The target was the hemerythrin-like protein of Naegleria gruberi.

Target sequence: MATTIPSPFNWDSSFCVGNNELNEQHKKLFALINALDANRSSASALKELLDFVVMHFKAEEDLFAKVNFSDSTSHKETHDKFVQDALGLKTVGDAEIQFIKQWLVNHIKGSDMKYKGVL

Starting nanobody (VHH) binder, numbered sequentially along the chain: QLQLQESGPGLVKPSETLSLTCTVSGGSIDSIFYRWGWIRQPPGKGLEWIGDIDYEGTTDYNPSLENRVTISVDTSKNQFSLKLSSVTAADTAVYYCARRHAGYETLLYSDVRGQGTLVTVSS

This is the structural model for those sequences.
Amino acid sequence: MATTIPSPFNWDSSFCVGNNELNEQHKKLFALINALDANRSSASALKELLDFVVMHFKAEEDLFAKVNFSDSTSHKETHDKFVQDALGLKTVGDAEIQFIKQWLVNHIKGSDMKYKGVL
Amino acid sequence: QLQLQESGPGLVKPSETLSLTCTVSGGSIDSIFYRWGWIRQPPGKGLEWIGDIDYEGTTDYNPSLENRVTISVDTSKNQFSLKLSSVTAADTAVYYCARRHAGYETLLYSDVRGQGTLVTVSS
Repeated sequence: MATTIPSPFNWDSSFCVGNNELNEQHKKLFALINALDANRSSASALKELLDFVVMHFKAEEDLFAKVNFSDSTSHKETHDKFVQDALGLKTVGDAEIQFIKQWLVNHIKGSDMKYKGVL
Repeated sequence: QLQLQESGPGLVKPSETLSLTCTVSGGSIDSIFYRWGWIRQPPGKGLEWIGDIDYEGTTDYNPSLENRVTISVDTSKNQFSLKLSSVTAADTAVYYCARRHAGYETLLYSDVRGQGTLVTVSS
């Protein structure tokens, strides 16, 4: 079930997961995706996005462990799958940008909302 | 090199179910970036999108066919399939399996396509 991608592609309060640090990291993800979209051939823009994604996922997973979050295993599986597939990207075109935007929106509003009030 | 190969009976009787399998080789069906689909071309006519499926089994079907179509995926076999029930002569076509990038909205666009297989609906 696809959630509407905001246009322009910016974090807004509907993405709030109830944890200030994680909200700021999500805002940074939106910004890095926009930077990649503005310069799709940039290997450094792609690397910066993927490095931050890895850091962000680890920050969430560390918090899951700290509070024994009940969905931690399934949540980490979605993280690991995204990272594995994204690290294999050769080129970034319209389809890749659109998919990454849609994935982030769905992940925050679906998976991340499950930890609202817990983290 | 990723390749797609259709397999299944080339002749189906009216009212029966058309069943095809697509085998993916040289790459994995288990990817978030792709959807796996079926398109067909009746003799002398244009291409028609039937539907597609992602690695998790989430389907999207042509509304004109959705009551008769089932698309399935088996990531362990690196295969996906089509079943089209209650066929008539109008379902005679060349059927292609195809890979589509999940971010593209153009349903008939495919970056990899099988050779196609003719399925004839005839008594």

All structures and effects described here were predicted by computation, and none was determined by experiment.

Changing binder Ser31 to Asn, in CDR1, left the nanobody a far stronger predicted binder of the target. The starting design could not be placed on the target with confidence, whereas the variant took up a defined position, with Asn31 resting against Asp85 on a target helix. Asparagine is longer than serine and still polar, so it may have been better able to reach this charged surface. The variant became the working design.

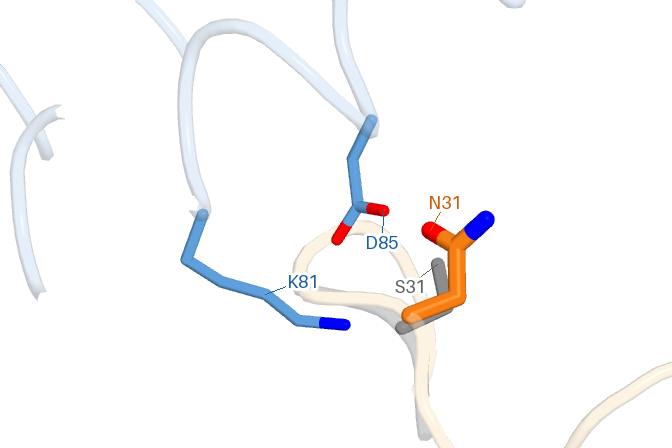
Binder Ser31 to Asn is shown with target Lys81 and Asp85, with the old side chain in gray, the new one in orange and the target residues in blue. Only one of the repeated predictions is pictured each time, with dashes for its possible hydrogen bonds; some don't hold up in repeat predictions, and the text doesn't count them.

For Tyr104 to Glu, in the binder's CDR3, predicted binding was about steady. The tyrosine had lain against target Ala95, which the glutamate only grazed. Giving up that contact at no clear cost suggested that the aromatic ring contributed little, while the methyl group of alanine offered the new charge no partner. The working design kept Tyr104.

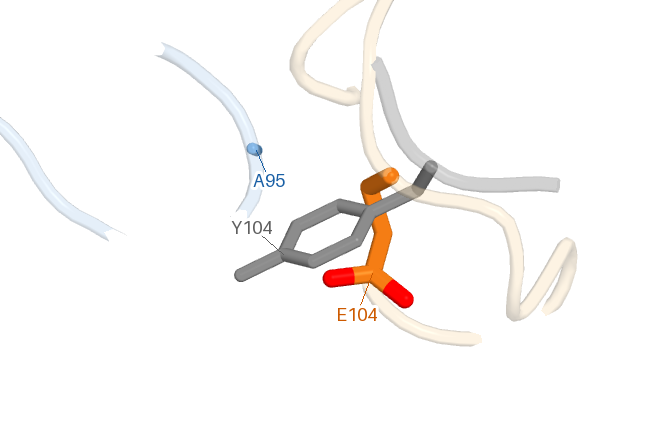
Binder Tyr104 to Glu is shown with target Ala95.

The binder carrying Tyr104 to Met outperformed the working design in modelled binding. Like glutamate, methionine made only glancing contact with target Ala95, so the contacts did not explain the gain. A flexible, uncharged side chain may simply have been easier to accommodate beside this small nonpolar residue than a ring or a carboxylate. Met104 joined Asn31 in the working design.

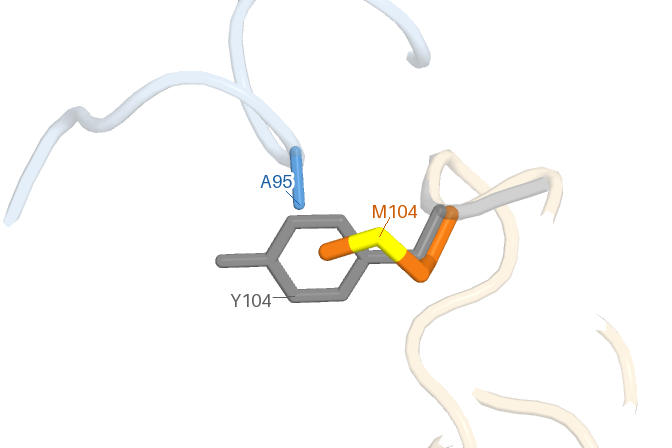
Binder Tyr104 to Met is shown with target Ala95.

When the binder was given Gly103 to Val, also in CDR3, it was predicted to bind about as well as before. Glycine had scarcely reached target Ala95, Gln98 and Phe99. Valine pressed against all three and formed a backbone hydrogen bond to Gln98, and binder Met104 settled against Ala95. However, binder His101 lost its hydrogen bond to target Glu96, which may have offset these gains. The substitution was not kept.

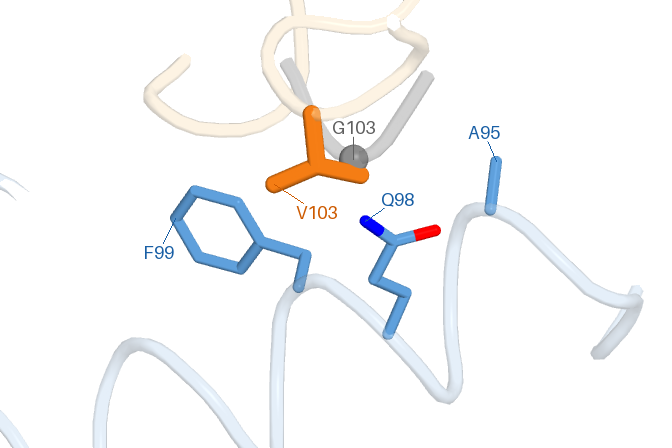
Binder Gly103 to Val is shown with target Ala95, Gln98 and Phe99.

Gly103 to Ala was evaluated, and this variant was computed to bind more weakly than the working design. The added methyl group made fuller contact with target Ala95, Gln98 and Phe99 than glycine had. Crowding alone was an unlikely cause of the loss, because the larger valine had been tolerated, and the contacts gave no other explanation. The binder retained Gly103.

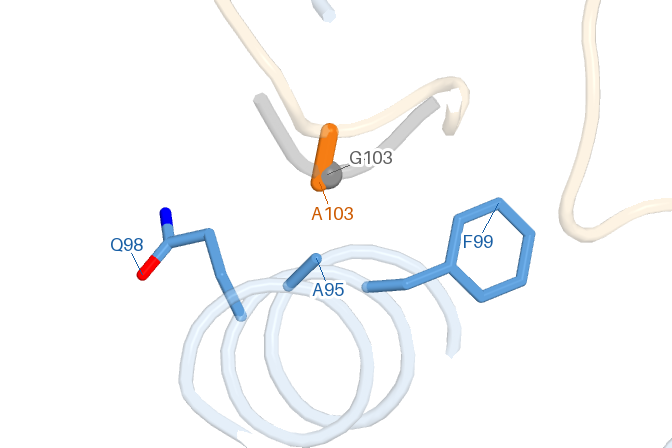
Binder Gly103 to Ala is shown with target Ala95, Gln98 and Phe99.

Introducing Ile32 to Val into CDR1 lowered predicted binding. Isoleucine had nestled among target Lys81, Phe82, Asp85 and Phe99, with its backbone hydrogen-bonded to Asp85. Valine, smaller by one carbon, preserved all of this except the contact with Phe82. The extra reach of isoleucine toward that aromatic ring therefore seemed to matter, and closer contact between binder Met104 and target Ala95 did not make up for it. Ile32 stayed.

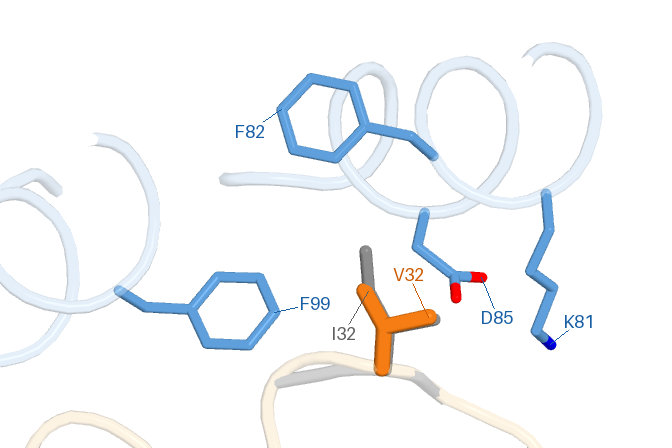
Binder Ile32 to Val is shown with target Lys81, Phe82, Asp85 and Phe99.

Changing the neighbouring binder residue, Phe33 to Tyr, left the nanobody a far weaker predicted binder. Phenylalanine had rested on target Asp85, Ala86, Leu89 and Phe99, a largely hydrophobic patch. With tyrosine, no reliable arrangement of the complex was found. The two side chains differ only by a hydroxyl group, so the patch probably lacked either the room or a hydrogen-bonding partner for it. The variant was discarded.

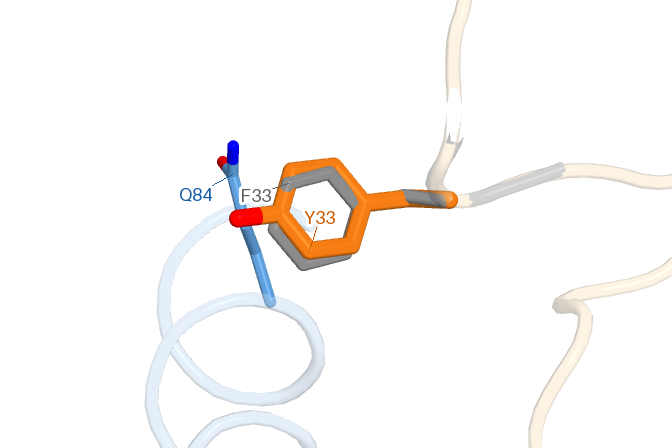
Binder Phe33 to Tyr is shown with target Gln84, with the old binder overlaid on the new pose.

For Ile32 to Phe in the binder, computed binding was much lower. The contacts of isoleucine with target Lys81, Phe82, Asp85 and Phe99 gave way to a complex too uncertain to interpret. Taken with the valine variant, this suggested a closely fitted space, which a smaller side chain underfilled and a rigid ring could not easily enter. The working design was unchanged.

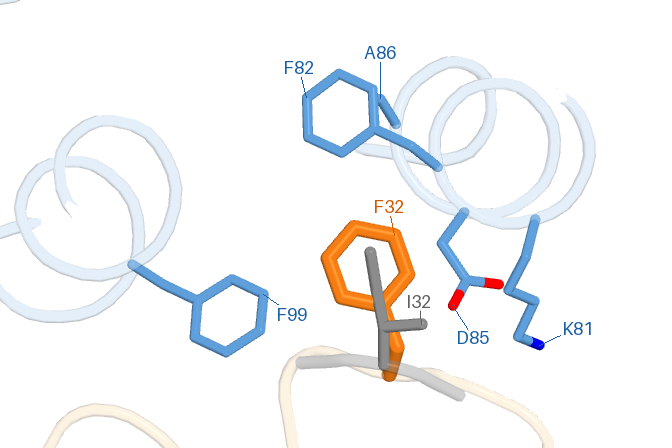
Binder Ile32 to Phe is shown with target Lys81, Phe82, Asp85, Ala86 and Phe99.

The binder carrying Gly103 to Met fell short of the working design in predicted binding. Where glycine had only skimmed target Ala95, Gln98 and Phe99, methionine lay along Gln98 and Phe99. As with alanine and valine, more contact from this part of CDR3 brought no benefit, although the reason for the loss was not apparent. Gly103 remained.

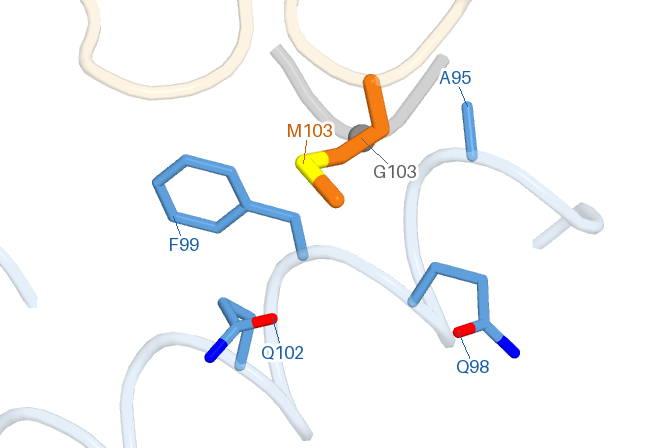
Binder Gly103 to Met is shown with target Ala95, Gln98, Phe99 and Gln102.

Given Asn31 to Ser, which restored the original CDR1 residue, the nanobody was expected to bind less well. Asparagine had sat against target Asp85, whereas the shorter serine merely brushed Lys81 and Asp85, supporting the inference that reach mattered here. This variant, which still carried Met104, did keep a defined position on the target, so asparagine appeared helpful but not indispensable. Asn31 was retained.

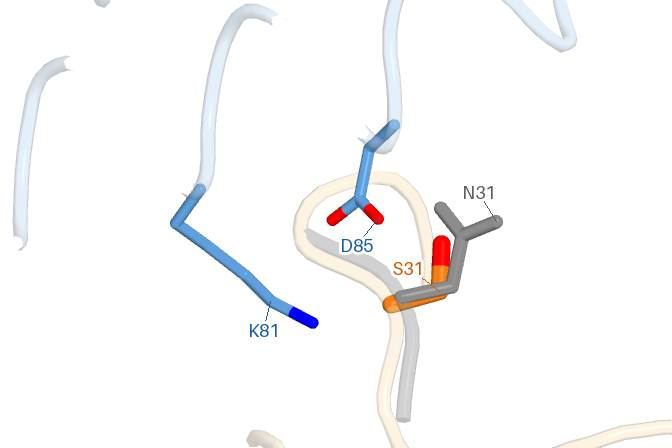
Binder Asn31 to Ser is shown with target Lys81 and Asp85.

Asp30 to Phe was evaluated in CDR1, and this binder was modelled as binding more weakly than the working design. Aspartate had held target Lys81 through both a salt bridge and a backbone hydrogen bond. Phenylalanine kept the backbone bond and leaned on the lysine, but could not pair with its charge. Binder Tyr55 also lost its packing against Lys81, while Met104 gained packing against target Ala95. The missing salt bridge was a plausible cause, perhaps together with the change at Tyr55. Asp30 was kept.

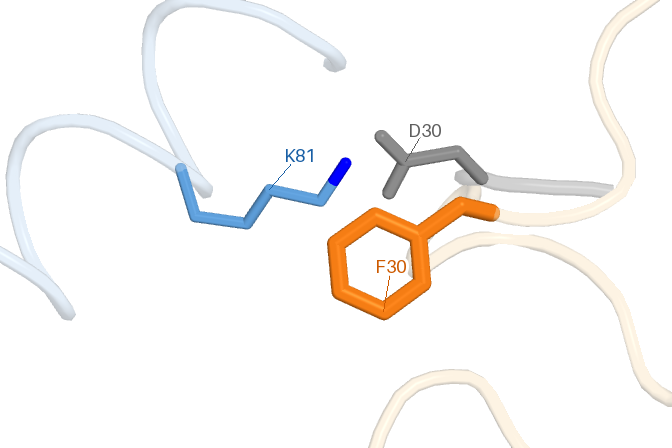
Binder Asp30 to Phe is shown with target Lys81.

Introducing His101 to Lys into CDR3 raised predicted binding. Both side chains lay against target Ala95 and Glu96, but lysine replaced the hydrogen bond to Glu96 with a salt bridge. Histidine is mostly uncharged at neutral pH, so the full positive charge of lysine probably suited the carboxylate better. Binder Met104 also closed onto Ala95, though it had done so in variants that brought no improvement. Lys101 entered the working design alongside Asn31 and Met104.

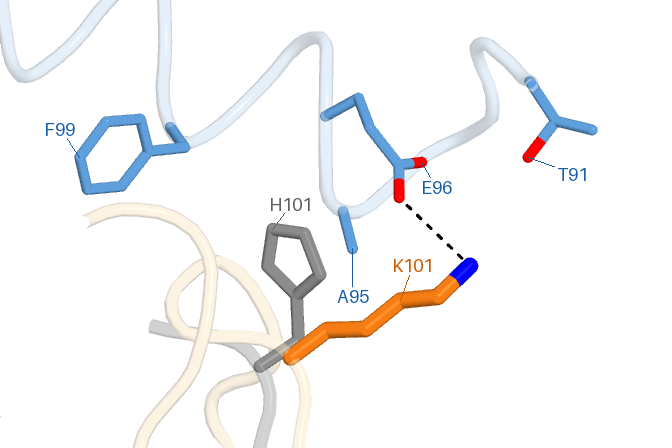
Binder His101 to Lys is shown with target Thr91, Ala95, Glu96 and Phe99.

Changing Tyr55 to Asp, in CDR2, left the nanobody about equally good as a predicted binder. Tyrosine had leaned on target Lys81, and aspartate formed a salt bridge with it instead. The new carboxylate also lay close to target Asp85, however, so repulsion between like charges and the loss of ring contact may have cancelled the attraction. The working design kept Tyr55.

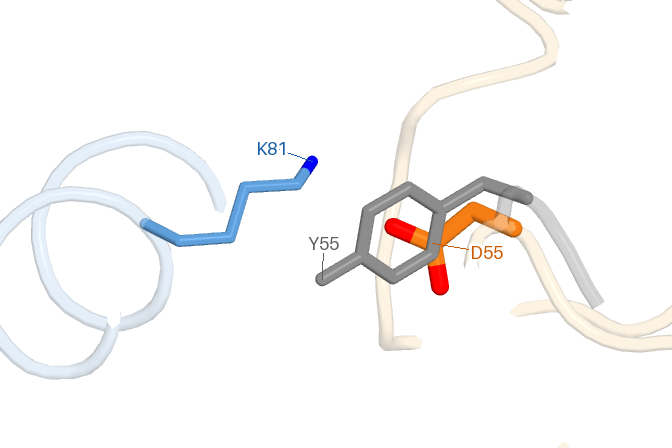
Binder Tyr55 to Asp is shown with target Lys81.

For binder Gly103 to Ser, modelled binding was lower. Serine turned the faint contacts of glycine with target Ala95, Gln98 and Phe99 into close ones and added a hydrogen bond to the backbone of Ala95. These apparently useful contacts did not account for the outcome. The CDR3 loop may have benefited from the backbone freedom of glycine, with only valine gaining enough in return to break even. Serine was not adopted.

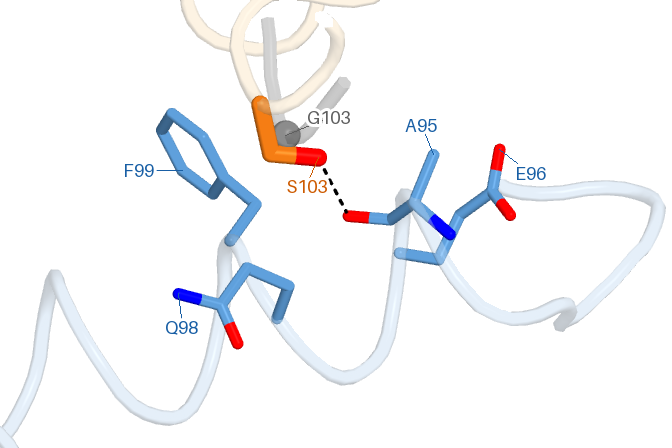
Binder Gly103 to Ser is shown with target Ala95, Glu96, Gln98 and Phe99.

The binder carrying Phe33 to Lys greatly underperformed the working design in predicted binding. The ring that had covered target Asp85, Ala86, Leu89 and Phe99 was gone, and the nanobody could no longer be positioned reliably. Although lysine could in principle pair with Asp85, the rest of this patch is nonpolar. As the tyrosine variant had also suggested, the site seemed to accept polar groups poorly. Phe33 was retained.

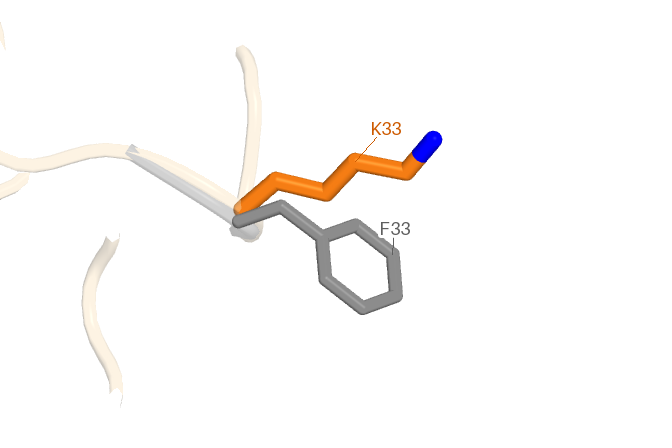
Binder Phe33 to Lys is shown with the old binder overlaid on the new pose, where no target residue is near enough to be drawn.

The best design overall combined Ser31 to Asn, His101 to Lys and Tyr104 to Met. It was predicted to bind far better than the starting nanobody, and its interface was modelled with moderate confidence.

Final sequence: QLQLQESGPGLVKPSETLSLTCTVSGGSIDNIFYRWGWIRQPPGKGLEWIGDIDYEGTTDYNPSLENRVTISVDTSKNQFSLKLSSVTAADTAVYYCARRKAGMETLLYSDVRGQGTLVTVSS

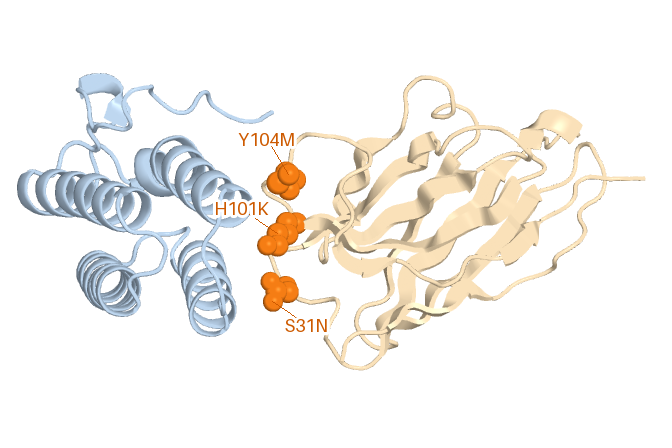
The whole final complex is shown with the target in pale blue, the binder in pale orange and the substituted side chains Asn31, Lys101 and Met104 as orange spheres.

The predictions favored a binder that set closely fitting hydrophobic side chains on the target patch formed by Phe82, Ala86, Leu89 and Phe99. Binder Ile32 and Phe33 filled this role, and both a smaller and an aromatic residue at 32 were disfavored, as was a hydroxyl or a positive charge at 33. Around this core, the preferred side chains were polar and complementary: an acidic residue at binder position 30 for target Lys81, asparagine at 31 against target Asp85, and lysine at 101 for target Glu96. Binder Tyr55 and Ala102 added contact with target Lys81 and Phe99, respectively, and an acid at 55, close to target Asp85, offered no advantage.

Further along CDR3, the predictions preferred methionine to tyrosine or glutamate at binder position 104, and nothing tried at 103 improved on glycine. They argued against trading away the salt bridge at binder position 30, against adding a side chain at 103 merely to make more contact, and most strongly against enlarging Ile32 or making Phe33 more polar.